# An antibody Fv against a VOC domain-containing protein

The binder covers a surface of the target, a VOC domain-containing protein, built mainly from strands and their adjoining loops, where charged side chains sit beside prolines and other nonpolar groups. All structures and binding effects described here are computed, and none is measured.

Target sequence: MSVRRVVPDLQSDALEENRTFYGLLGFEEVMNLGWVMTLASPANPTAQLTFMTHDKTAPVTPDMSIEVDDVDTVHAALLAAGAEIVRPLRDEEWGVRRFFVKDPNDRVVNVLSHRAPPREAVNEATNEAKNEVDES

Starting antibody Fv: VH: EVQLVESGGGLVQPGGSLRLSCAASGLTLSINDMSWVRQAPGKGLEWVSVFYYDGRTYNADSVKGRFTISRDNSKNTLYLQMNSLRAEDTAVYYCARDIGEYLFDVWGQGTTVTVSS VL: DIQMTQSPSSLSASVGDRVTITCRASQSISKYLNWYQQKPGKAPKLLIYAAKYLLSGVPSRFSGSGSGTDFTLTISSLQPEDFAIYYCQETYSYYPGYTFGPGTKVDIK

Here is the predicted structure of the unmutated complex.
């Protein structure tokens, strides 16, 4: 099990204004579906922010999102530890599998994995990795 | 304005090799997931290969072992090395960005690969 | 492997007509279905994701519906700029990934 990224989730009615503001800090938009936008740092790709519009009929919004390699294993471990699950583990229409859990301070944490292909591309994972490292 | 520009296509004999390039501007490849998608003449679209921003890669079965996707972050360019080319590899090759697993929102204009004797 | 079919393979319609295109998967893909438009000589353009959600900037005359195996793209009032080939794409498969349908060609009469 490993954490791949940690992303603050910030409610906003001003997605375009936040894109401009955080752009001055060096962030760049990597996803925008109109109701949700993710910005990432080219200098450090796991440095990300997500902004979401809020519909007052939406029941629960997370404070942060944590992507893990295996959300099912993490979910089972948190259940066994007695953690309070506030949104059940399920597949979402936009291609992630996630659940929401409360941390010890009652923050809502969105724990997710992307639906990933079966692991078989180990050789492809070495494709010009030298070039990626040289750019960091 | 975001732009993806493919190059490197051409006419090649079966068994030959080509390297395609996709130069990106207005978007930084080191933070974006990128794919190659091809379209044979008069046919539909076929996903070929993906390079996730974190370095993971996958190929379609039809090209596994023959094609290698790669990225040069300093040049902001994605590549597709195509070896052991076959007639069925004849297609227009597009590079495309994935903005949320499985959604291709930005596409290049394509580069044409023709494999014939 | 999931097989995608589309019907009709082509159609001709007049400006203002309601056009319906279907996409069928060989097994349930839930709502993991996207629609693309490709005009002659151009790259595809993403229109709809998760069966029914329009991308920003896509005209409201386009709509999507369906789940499971049967999906529909509807153009409520066909316009001259809608002449294109429309592709569905399943994103349910982990591997080989993103299977596209064979396309439906829409000609304006």
């Amino acid at each position: 099990m490993s954490v791949r990224r940690v992303v603050p989730d910030l409610q906003s009615d001003a997605l375009e204004e936040n894109r401009t503001f955080y752009g001055l800090l060096g962030f760049e938009e990597v996803m925008n579906l109109g109701w949700v936008m993710t910005l990432a740092s080219p200098a450090n790709p796991t440095a990300q922010l997500t902004f979401m519009t809020h519909d007052k009929t939406a029941p629960v919004t997370p404070d942060m999102s944590i992507e893990v390699d295996d959300v099912d294993t993490v979910h089972a471990a948190l259940l066994a530890a007695g953690a309070e699950i506030v949104r059940p583990l399920r597949d979402e229409e936009w291609g992630v599998r996630r659940f929401f859990v409360k941390d010890p301070n009652d923050r809502v944490v969105n724990v997710l994995s992307h639906r990933a292909p079966p692991r078989e591309a180990v050789n492809e994972a070495t494709n010009e990795a030298k070039n990626e490292v040289d750019e960091s | 304005e975001v732009q993806l520009v493919e190059s490197g296509g051409g006419l090649v004999q079966p068994g030959g090799s080509l390297r395609l390039s996709c130069a990106a501007s207005g978007l930084t490849l080191s933070i974006n997931d990128m794919s190659w998608v091809r379209q044979a003449p008069g046919k539909g679209l076929e996903w070929v290969s993906v390079f996730y921003y974190d370095g993971r890669t996958y190929n379609a079965d039809s090209v596994k072992g023959r094609f290698t996707i790669s990225r040069d972050n300093s040049k902001n360019t994605l590549y597709l090395q195509m070896n052991s080319l076959r007639a069925e590899d004849t297609a227009v090759y597009y590079c495309a960005r994935d903005i949320g697993e499985y959604l291709f929102d930005v596409w290049g204009q394509g580069t044409t690969v023709t494999v014939s004797s | 492997d999931i097989q995608m079919t589309q019907s009709p393979s082509s159609l001709s319609a007049s400006v203002g007509d309601r056009v319906t295109i279907t996409c069928r998967a060989s097994q349930s893909i839930s709502k993991y279905l996207n629609w693309y438009q490709q005009k002659p000589g151009k790259a595809p353009k993403l229109l709809i994701y998760a069966a029914k959600y329009l991308l920003s900037g896509v005209p409201s005359r386009f709509s999507g519906s369906g789940s499971g195996t049967d999906f529909t793209l509807t153009i409520s009032s066909l316009q001259p700029e809608d002449f294109a080939i429309y592709y569905c794409q399943e994103t349910y498969s982990y591997y080989p990934g993103y299977t596209f349908g064979p396309g439906t060609k829409v000609d304006i009469k």

Residues are numbered sequentially along each chain, without an antibody numbering scheme. Each mutant is made from and compared with the parent, the best design up to that point.

## The CDR-L3 and CDR-H2 contacts

Light-chain Y94N yields a binder predicted to grip the target about as firmly as the parent does. The CDR-L3 tyrosine lies along target R115, A116, P117 and P118, whereas asparagine, in an altered pose, reaches only P118. The ring's wider coverage seems to add little at this stage. The parent is kept.

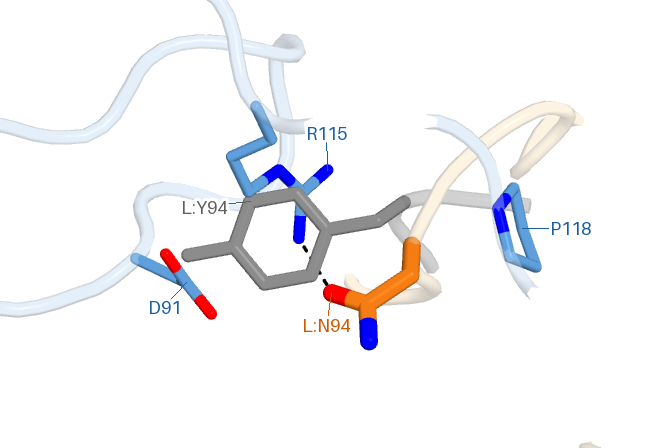
Light-chain Y94N near target D91, R115 and P118, with the old binder laid onto the new pose, the old side chain in gray, the new in orange and target residues in blue. The close-ups each come from a single predicted structure, whose polar contacts are dashed; some don't hold up in repeat predictions, and the text doesn't count them.

Heavy-chain D54G with Y58F is expected to weaken the complex. Glycine gives up the aspartate's salt bridge to target R4, while phenylalanine stays against target P117 and trades A121 for A125. The binder also moves, and heavy-chain E101 separates from target R115. The lost charge pair is a plausible cause, though the two CDR-H2 mutations are not tested apart. Neither is retained.

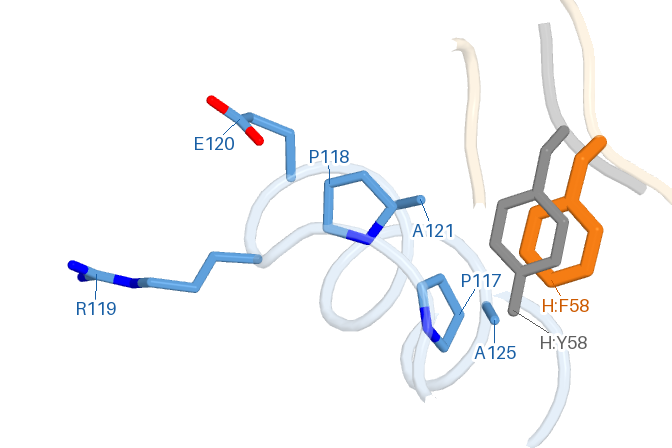
Heavy-chain Y58F with target P117, A121, A125 and nearby residues.

## CDR-H1 and the neighboring loops

The binder bearing heavy-chain I31E and T57K falls far below the parent in predicted binding. The CDR-H1 isoleucine normally rests on target E28, V30, A40, P42 and P45, and the CDR-H2 threonine hydrogen-bonds to the backbone of target E124 and A125. The mutant cannot be placed reliably, so its contacts are unknown. A carboxylate would probably suit this largely nonpolar patch poorly, especially beside target E28, but the lysine may also contribute. The parent stays.

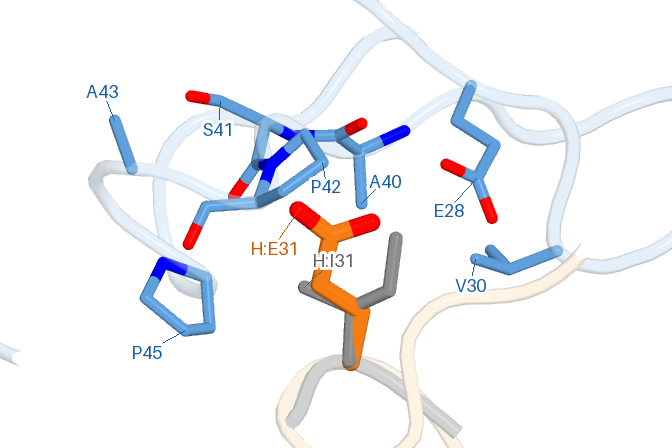
Heavy-chain I31E, laid onto the parent's pose, near target E28, V30, A40, P42 and P45.

For heavy-chain I31L, N32H and R56S together, the computed result is much weaker binding. These mutations reshape the side chain on the same patch, enlarge a neighbor that only grazes target E28 and V30, and remove an arginine lying against the like-charged target R4. Again no dependable pose emerges, leaving the cause unresolved, and the set is dropped.

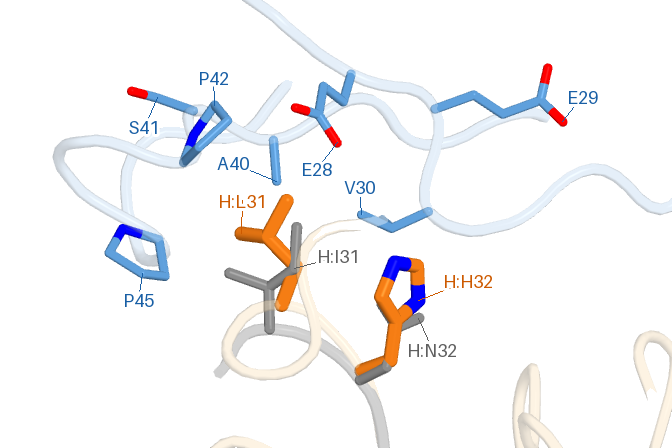
Heavy-chain I31L and N32H beside target E28, V30, A40, P42 and P45.

The combination of heavy-chain D33Y, Y53W and E101R is predicted to enhance affinity. The CDR-H1 tyrosine brushes target R5, where aspartate had no lasting partner, and the CDR-H2 tryptophan extends the contact with target P45 to T46. In CDR-H3, arginine surrenders the glutamate's hydrogen bonds to target H114 and R115 and only skims G95 and N131. As the binder resettles, heavy-chain R56 gains a salt bridge to target E67, while light-chain K31 loses one to target E93. Broader aromatic contact and the new charge pair may outweigh the losses, although no single mutation can be credited. This mutant becomes the parent.

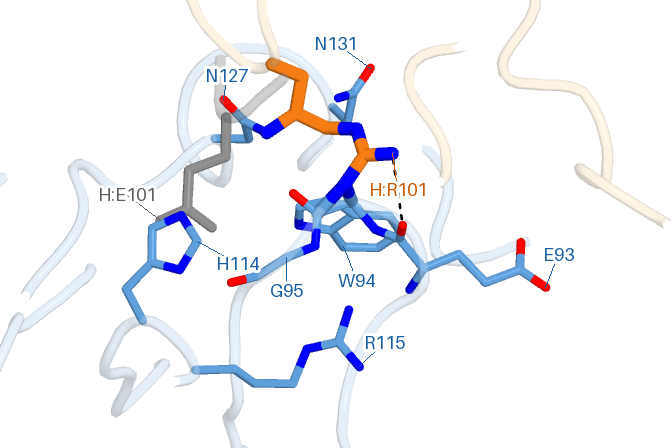
Heavy-chain E101R with target G95, H114, R115 and N131.

When heavy-chain S30G and I31L join light-chain Y32N, predicted binding worsens. Glycine replaces a serine that has only marginal contact with target P42 and P45. Leucine keeps the isoleucine's partners and adds target S41, but the binder shifts and heavy-chain T28 leaves target P42. In CDR-L1, asparagine merely grazes target E93, against which the tyrosine rested. The fit around CDR-H1 may be sensitive to side-chain shape, but the effects cannot be separated. The parent is unchanged.

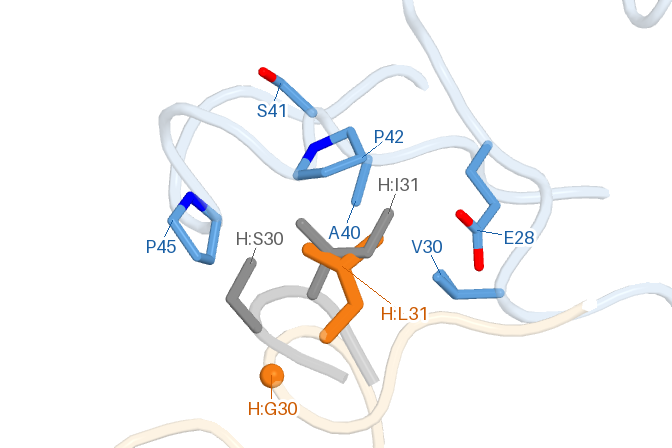
Heavy-chain I31L and S30G near target E28, V30, S41, P42 and P45.

## The light-chain side and adjacent heavy-chain loops

Light-chain Y32G yields a binder predicted to hold the target more firmly than the parent does. Glycine all but abandons target E93, yet the adjusted pose brings heavy-chain Y52 against target H114, heavy-chain W53 against target R5 and heavy-chain Y58 against target A116. Removing the ring apparently lets CDR-H2 seat more closely. Asparagine at this position was tried only alongside other mutations, so its own effect is unknown. The glycine is carried forward.

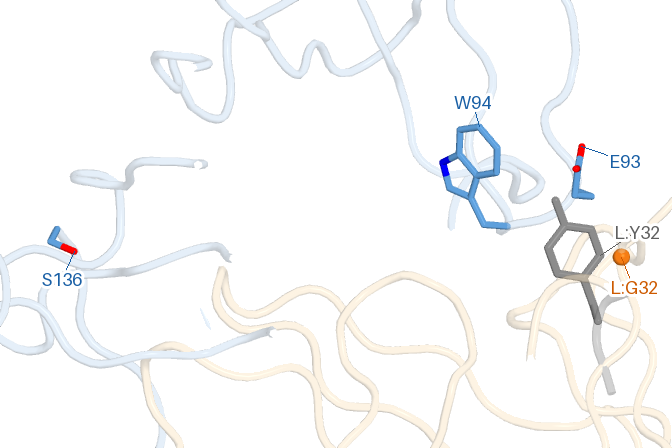
Light-chain Y32G near target E93 and W94.

Heavy-chain Y52L with light-chain Y49A is expected to weaken the complex greatly. Leucine fails to maintain the ring's contact with target H114. Alanine removes a framework tyrosine that leans on target L33 and hydrogen-bonds to W35. The binder moves, and in CDR-H3 heavy-chain Y102 loses target W94 and G95 while heavy-chain L103 loses target L33. Either ring, or both, may help position the surrounding loops. Both remain in the parent.

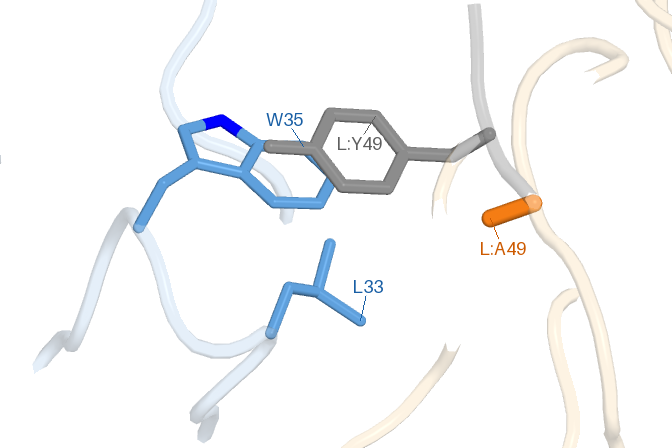
Light-chain Y49A beside target L33 and W35.

The binder bearing heavy-chain Y52F and light-chain Y92W is predicted to outperform the parent. Phenylalanine still meets target H114, so that contact needs no hydroxyl. The CDR-L3 tryptophan preserves a backbone hydrogen bond to target R115 and also spreads across D91, E92 and E93. This added surface is the likelier source of the gain, though neither mutation is isolated. Both enter the new parent.

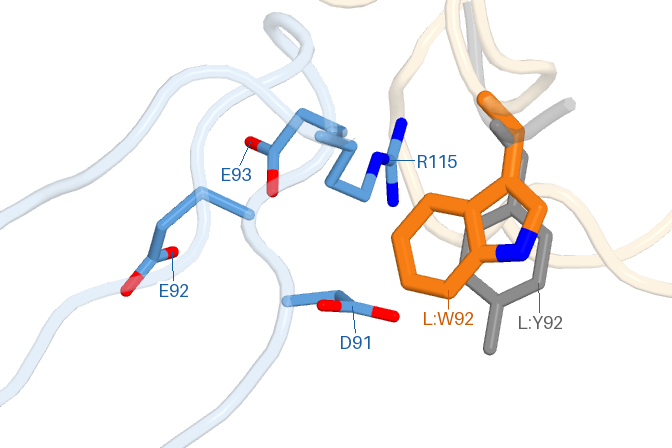
Light-chain Y92W with target D91, E92, E93 and R115.

## CDR-H3, CDR-H2 and their surroundings

For heavy-chain R101W, computed binding is essentially unaltered. The arginine now lies against target W94, and tryptophan keeps that partner while reaching M31, L33, W35 and V36. An indole suits such nonpolar neighbors, and the contacts do not explain why it brings no gain. Arginine stays.

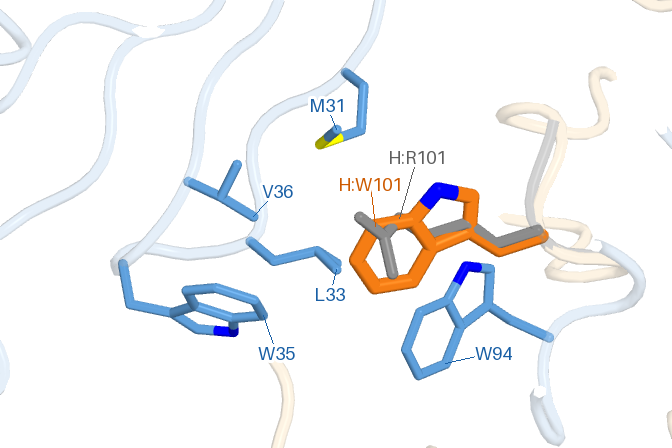
Heavy-chain R101W among target M31, L33, W35, V36 and W94.

Heavy-chain W53S with light-chain W92Y is predicted to reduce affinity sharply. Serine relinquishes target R5, P45 and T46. The restored tyrosine makes only slight contact with target E93 and loses the backbone hydrogen bond to R115. In the displaced binder, heavy-chain Y33 also forfeits its hydrogen bonds to target R5 and H114. The two indoles may brace separate parts of the interface, but their individual shares are unknown. The parent keeps both.

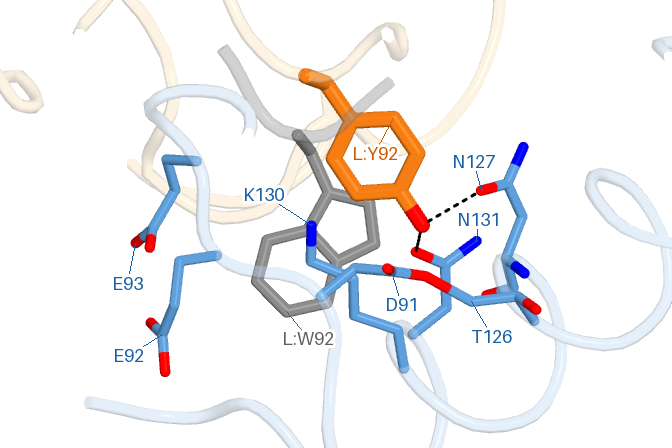
Light-chain W92Y near target D91, E92 and E93.

With heavy-chain R56Y alone, predicted binding worsens greatly. Tyrosine replaces the like-charge encounter with target R4 by a hydrogen bond, but cannot keep the salt bridge to target E67. The binder shifts, giving light-chain Y94 a hydrogen bond to target D91 and breaking the one between heavy-chain Y33 and target R5. The arginine's pairing with target E67 thus appears to be worth more than any repulsion it incurs. The mutation is discarded.

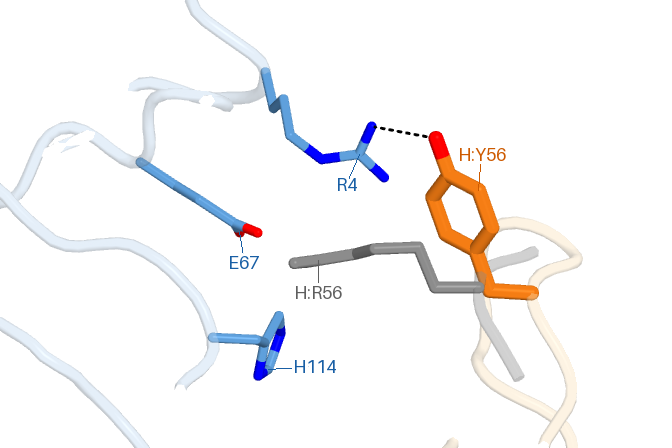
Heavy-chain R56Y with target R4, E67 and H114.

Heavy-chain Y58V with light-chain I29L and S93N yields a binder predicted to grip far less firmly. Heavy-chain position 58 has no persistent contact before or after, light-chain position 29 skims target E93 in both forms, and light-chain position 93 loses only a faint contact with target R115. These local differences do not explain so large a drop. The effect may be indirect, since the binder moves and heavy-chain Y33, I99 and R101 lose their respective contacts with target R5, L33 and W94. The parent stands.

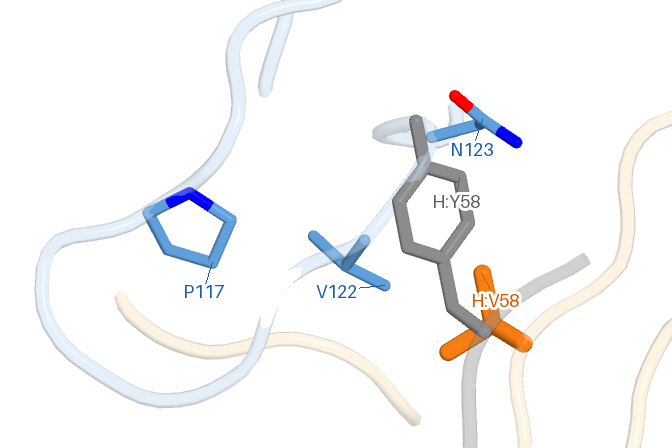
Heavy-chain Y58V near target P117, V122 and N123.

Heavy-chain G55I and R56Y with light-chain Y49F are expected to weaken the complex severely. The set adds a branched side chain at a CDR-H2 glycine with no lasting target contact, removes the arginine paired with target E67, and deletes the hydroxyl bonded to target W35. The modelled placement is too uncertain to reveal new contacts. Heavy-chain R56Y is already very costly alone, so little can be concluded about the other two. None is kept.

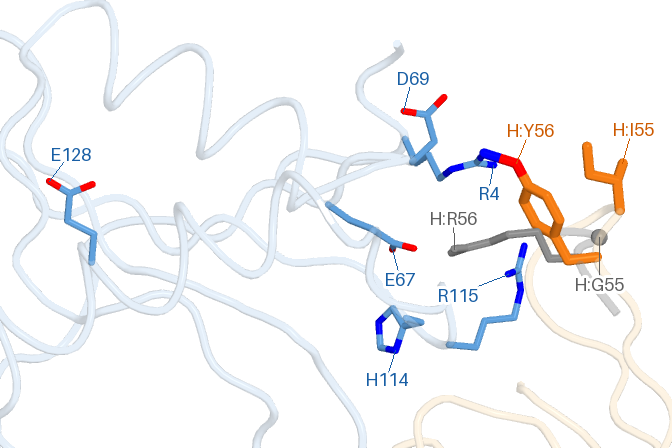
Heavy-chain R56Y and G55I near target R4, E67, D69 and H114.

## The target strand facing CDR-H1

The binder bearing heavy-chain N32Y and I99F is predicted to underperform the parent by a wide margin. Tyrosine keeps the asparagine's contact with target V30 and adds a hydrogen bond to the E29 backbone. In CDR-H3, phenylalanine exchanges the isoleucine's contact with target M31 and L33 for target E29 through N32. The light chain gains hydrogen bonds to target E93 and L33, but heavy-chain T28 and Y33 lose hydrogen bonds to target E28 and R5, respectively, and heavy-chain L103 leaves target L33. The added bulk probably pushes the heavy chain out of position. The pair is set aside.

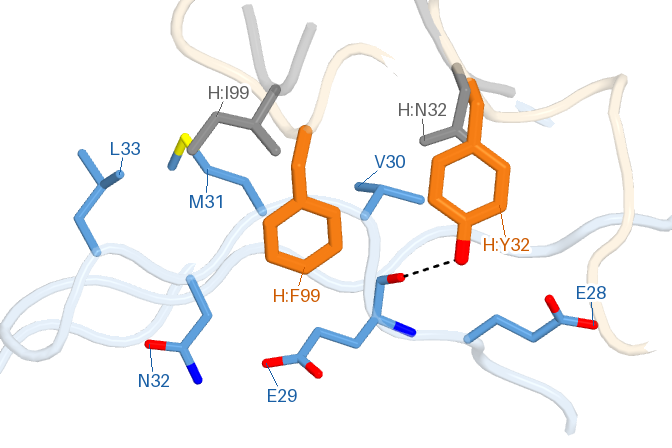
Heavy-chain I99F and N32Y along target E28 through L33.

For heavy-chain L27I and I31L with light-chain L55Y, computed binding is weaker. Heavy-chain position 27 still only brushes target E28, and the CDR-L2 tyrosine loses the leucine's light contact with target L33. Heavy-chain L31 again adds target S41 while heavy-chain T28 leaves target P42, and heavy-chain N32 now parts from target V30 as well. The recurrence suggests that leucine seats CDR-H1 differently, although it is never tested alone. The parent is retained.

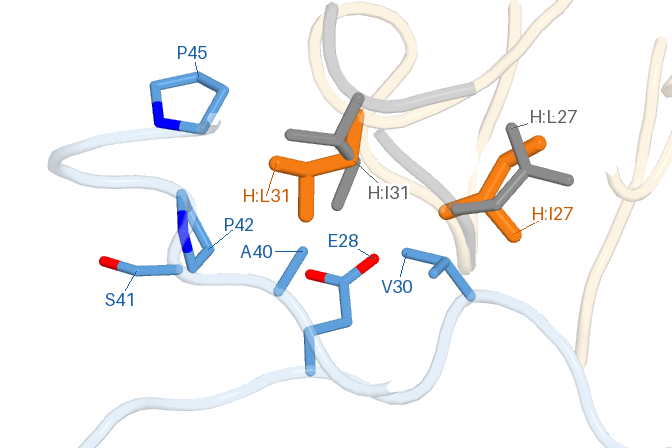
Heavy-chain I31L and L27I beside target E28, V30, S41, P42 and P45.

## The interface as a whole

The best design carries heavy-chain D33Y, Y52F, Y53W and E101R with light-chain Y32G and Y92W. It is predicted to bind far better than the starting antibody, with a confidently modelled interface.

Final sequence: VH: EVQLVESGGGLVQPGGSLRLSCAASGLTLSINYMSWVRQAPGKGLEWVSVFFWDGRTYNADSVKGRFTISRDNSKNTLYLQMNSLRAEDTAVYYCARDIGRYLFDVWGQGTTVTVSS VL: DIQMTQSPSSLSASVGDRVTITCRASQSISKGLNWYQQKPGKAPKLLIYAAKYLLSGVPSRFSGSGSGTDFTLTISSLQPEDFAIYYCQETWSYYPGYTFGPGTKVDIK

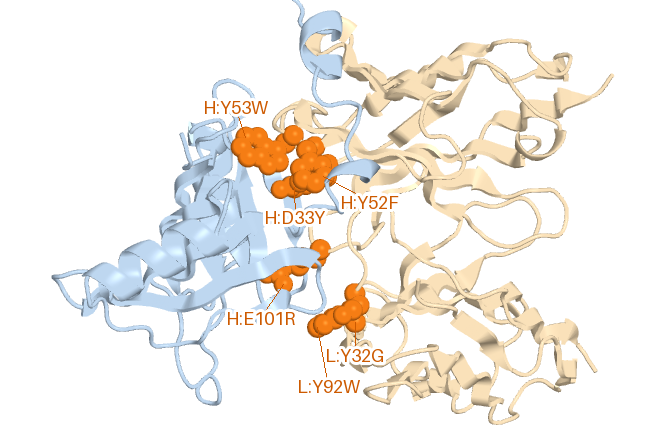
The final complex, with the target in pale blue, the binder in pale orange and side chains that differ from the start as orange spheres.

The predictions favor aromatic side chains at heavy-chain positions 33, 52 and 53, covering target R5, P45, T46 and H114, and tryptophan at light-chain position 92, across target D91 to E93. They favor complementary charges in CDR-H2, with heavy-chain D54 facing target R4 and, most clearly, heavy-chain R56 facing target E67. Heavy-chain I31 suits the patch around target V30 and P42, while heavy-chain I99 and L103 and light-chain Y49 surround target L33. Much of this evidence comes from combined mutations.

Glycine is preferred to tyrosine at light-chain position 32. Heavy-chain position 101 accepts arginine or tryptophan, and light-chain position 94 tolerates asparagine in the starting design. The models argue against tyrosine at heavy-chain position 56, against shrinking the interface rings of CDR-H2 together with light-chain Y49 or W92, and against enlarging heavy-chain positions 32 and 99 together. Extra local contacts are not favored when they come at the expense of the heavy chain's fit.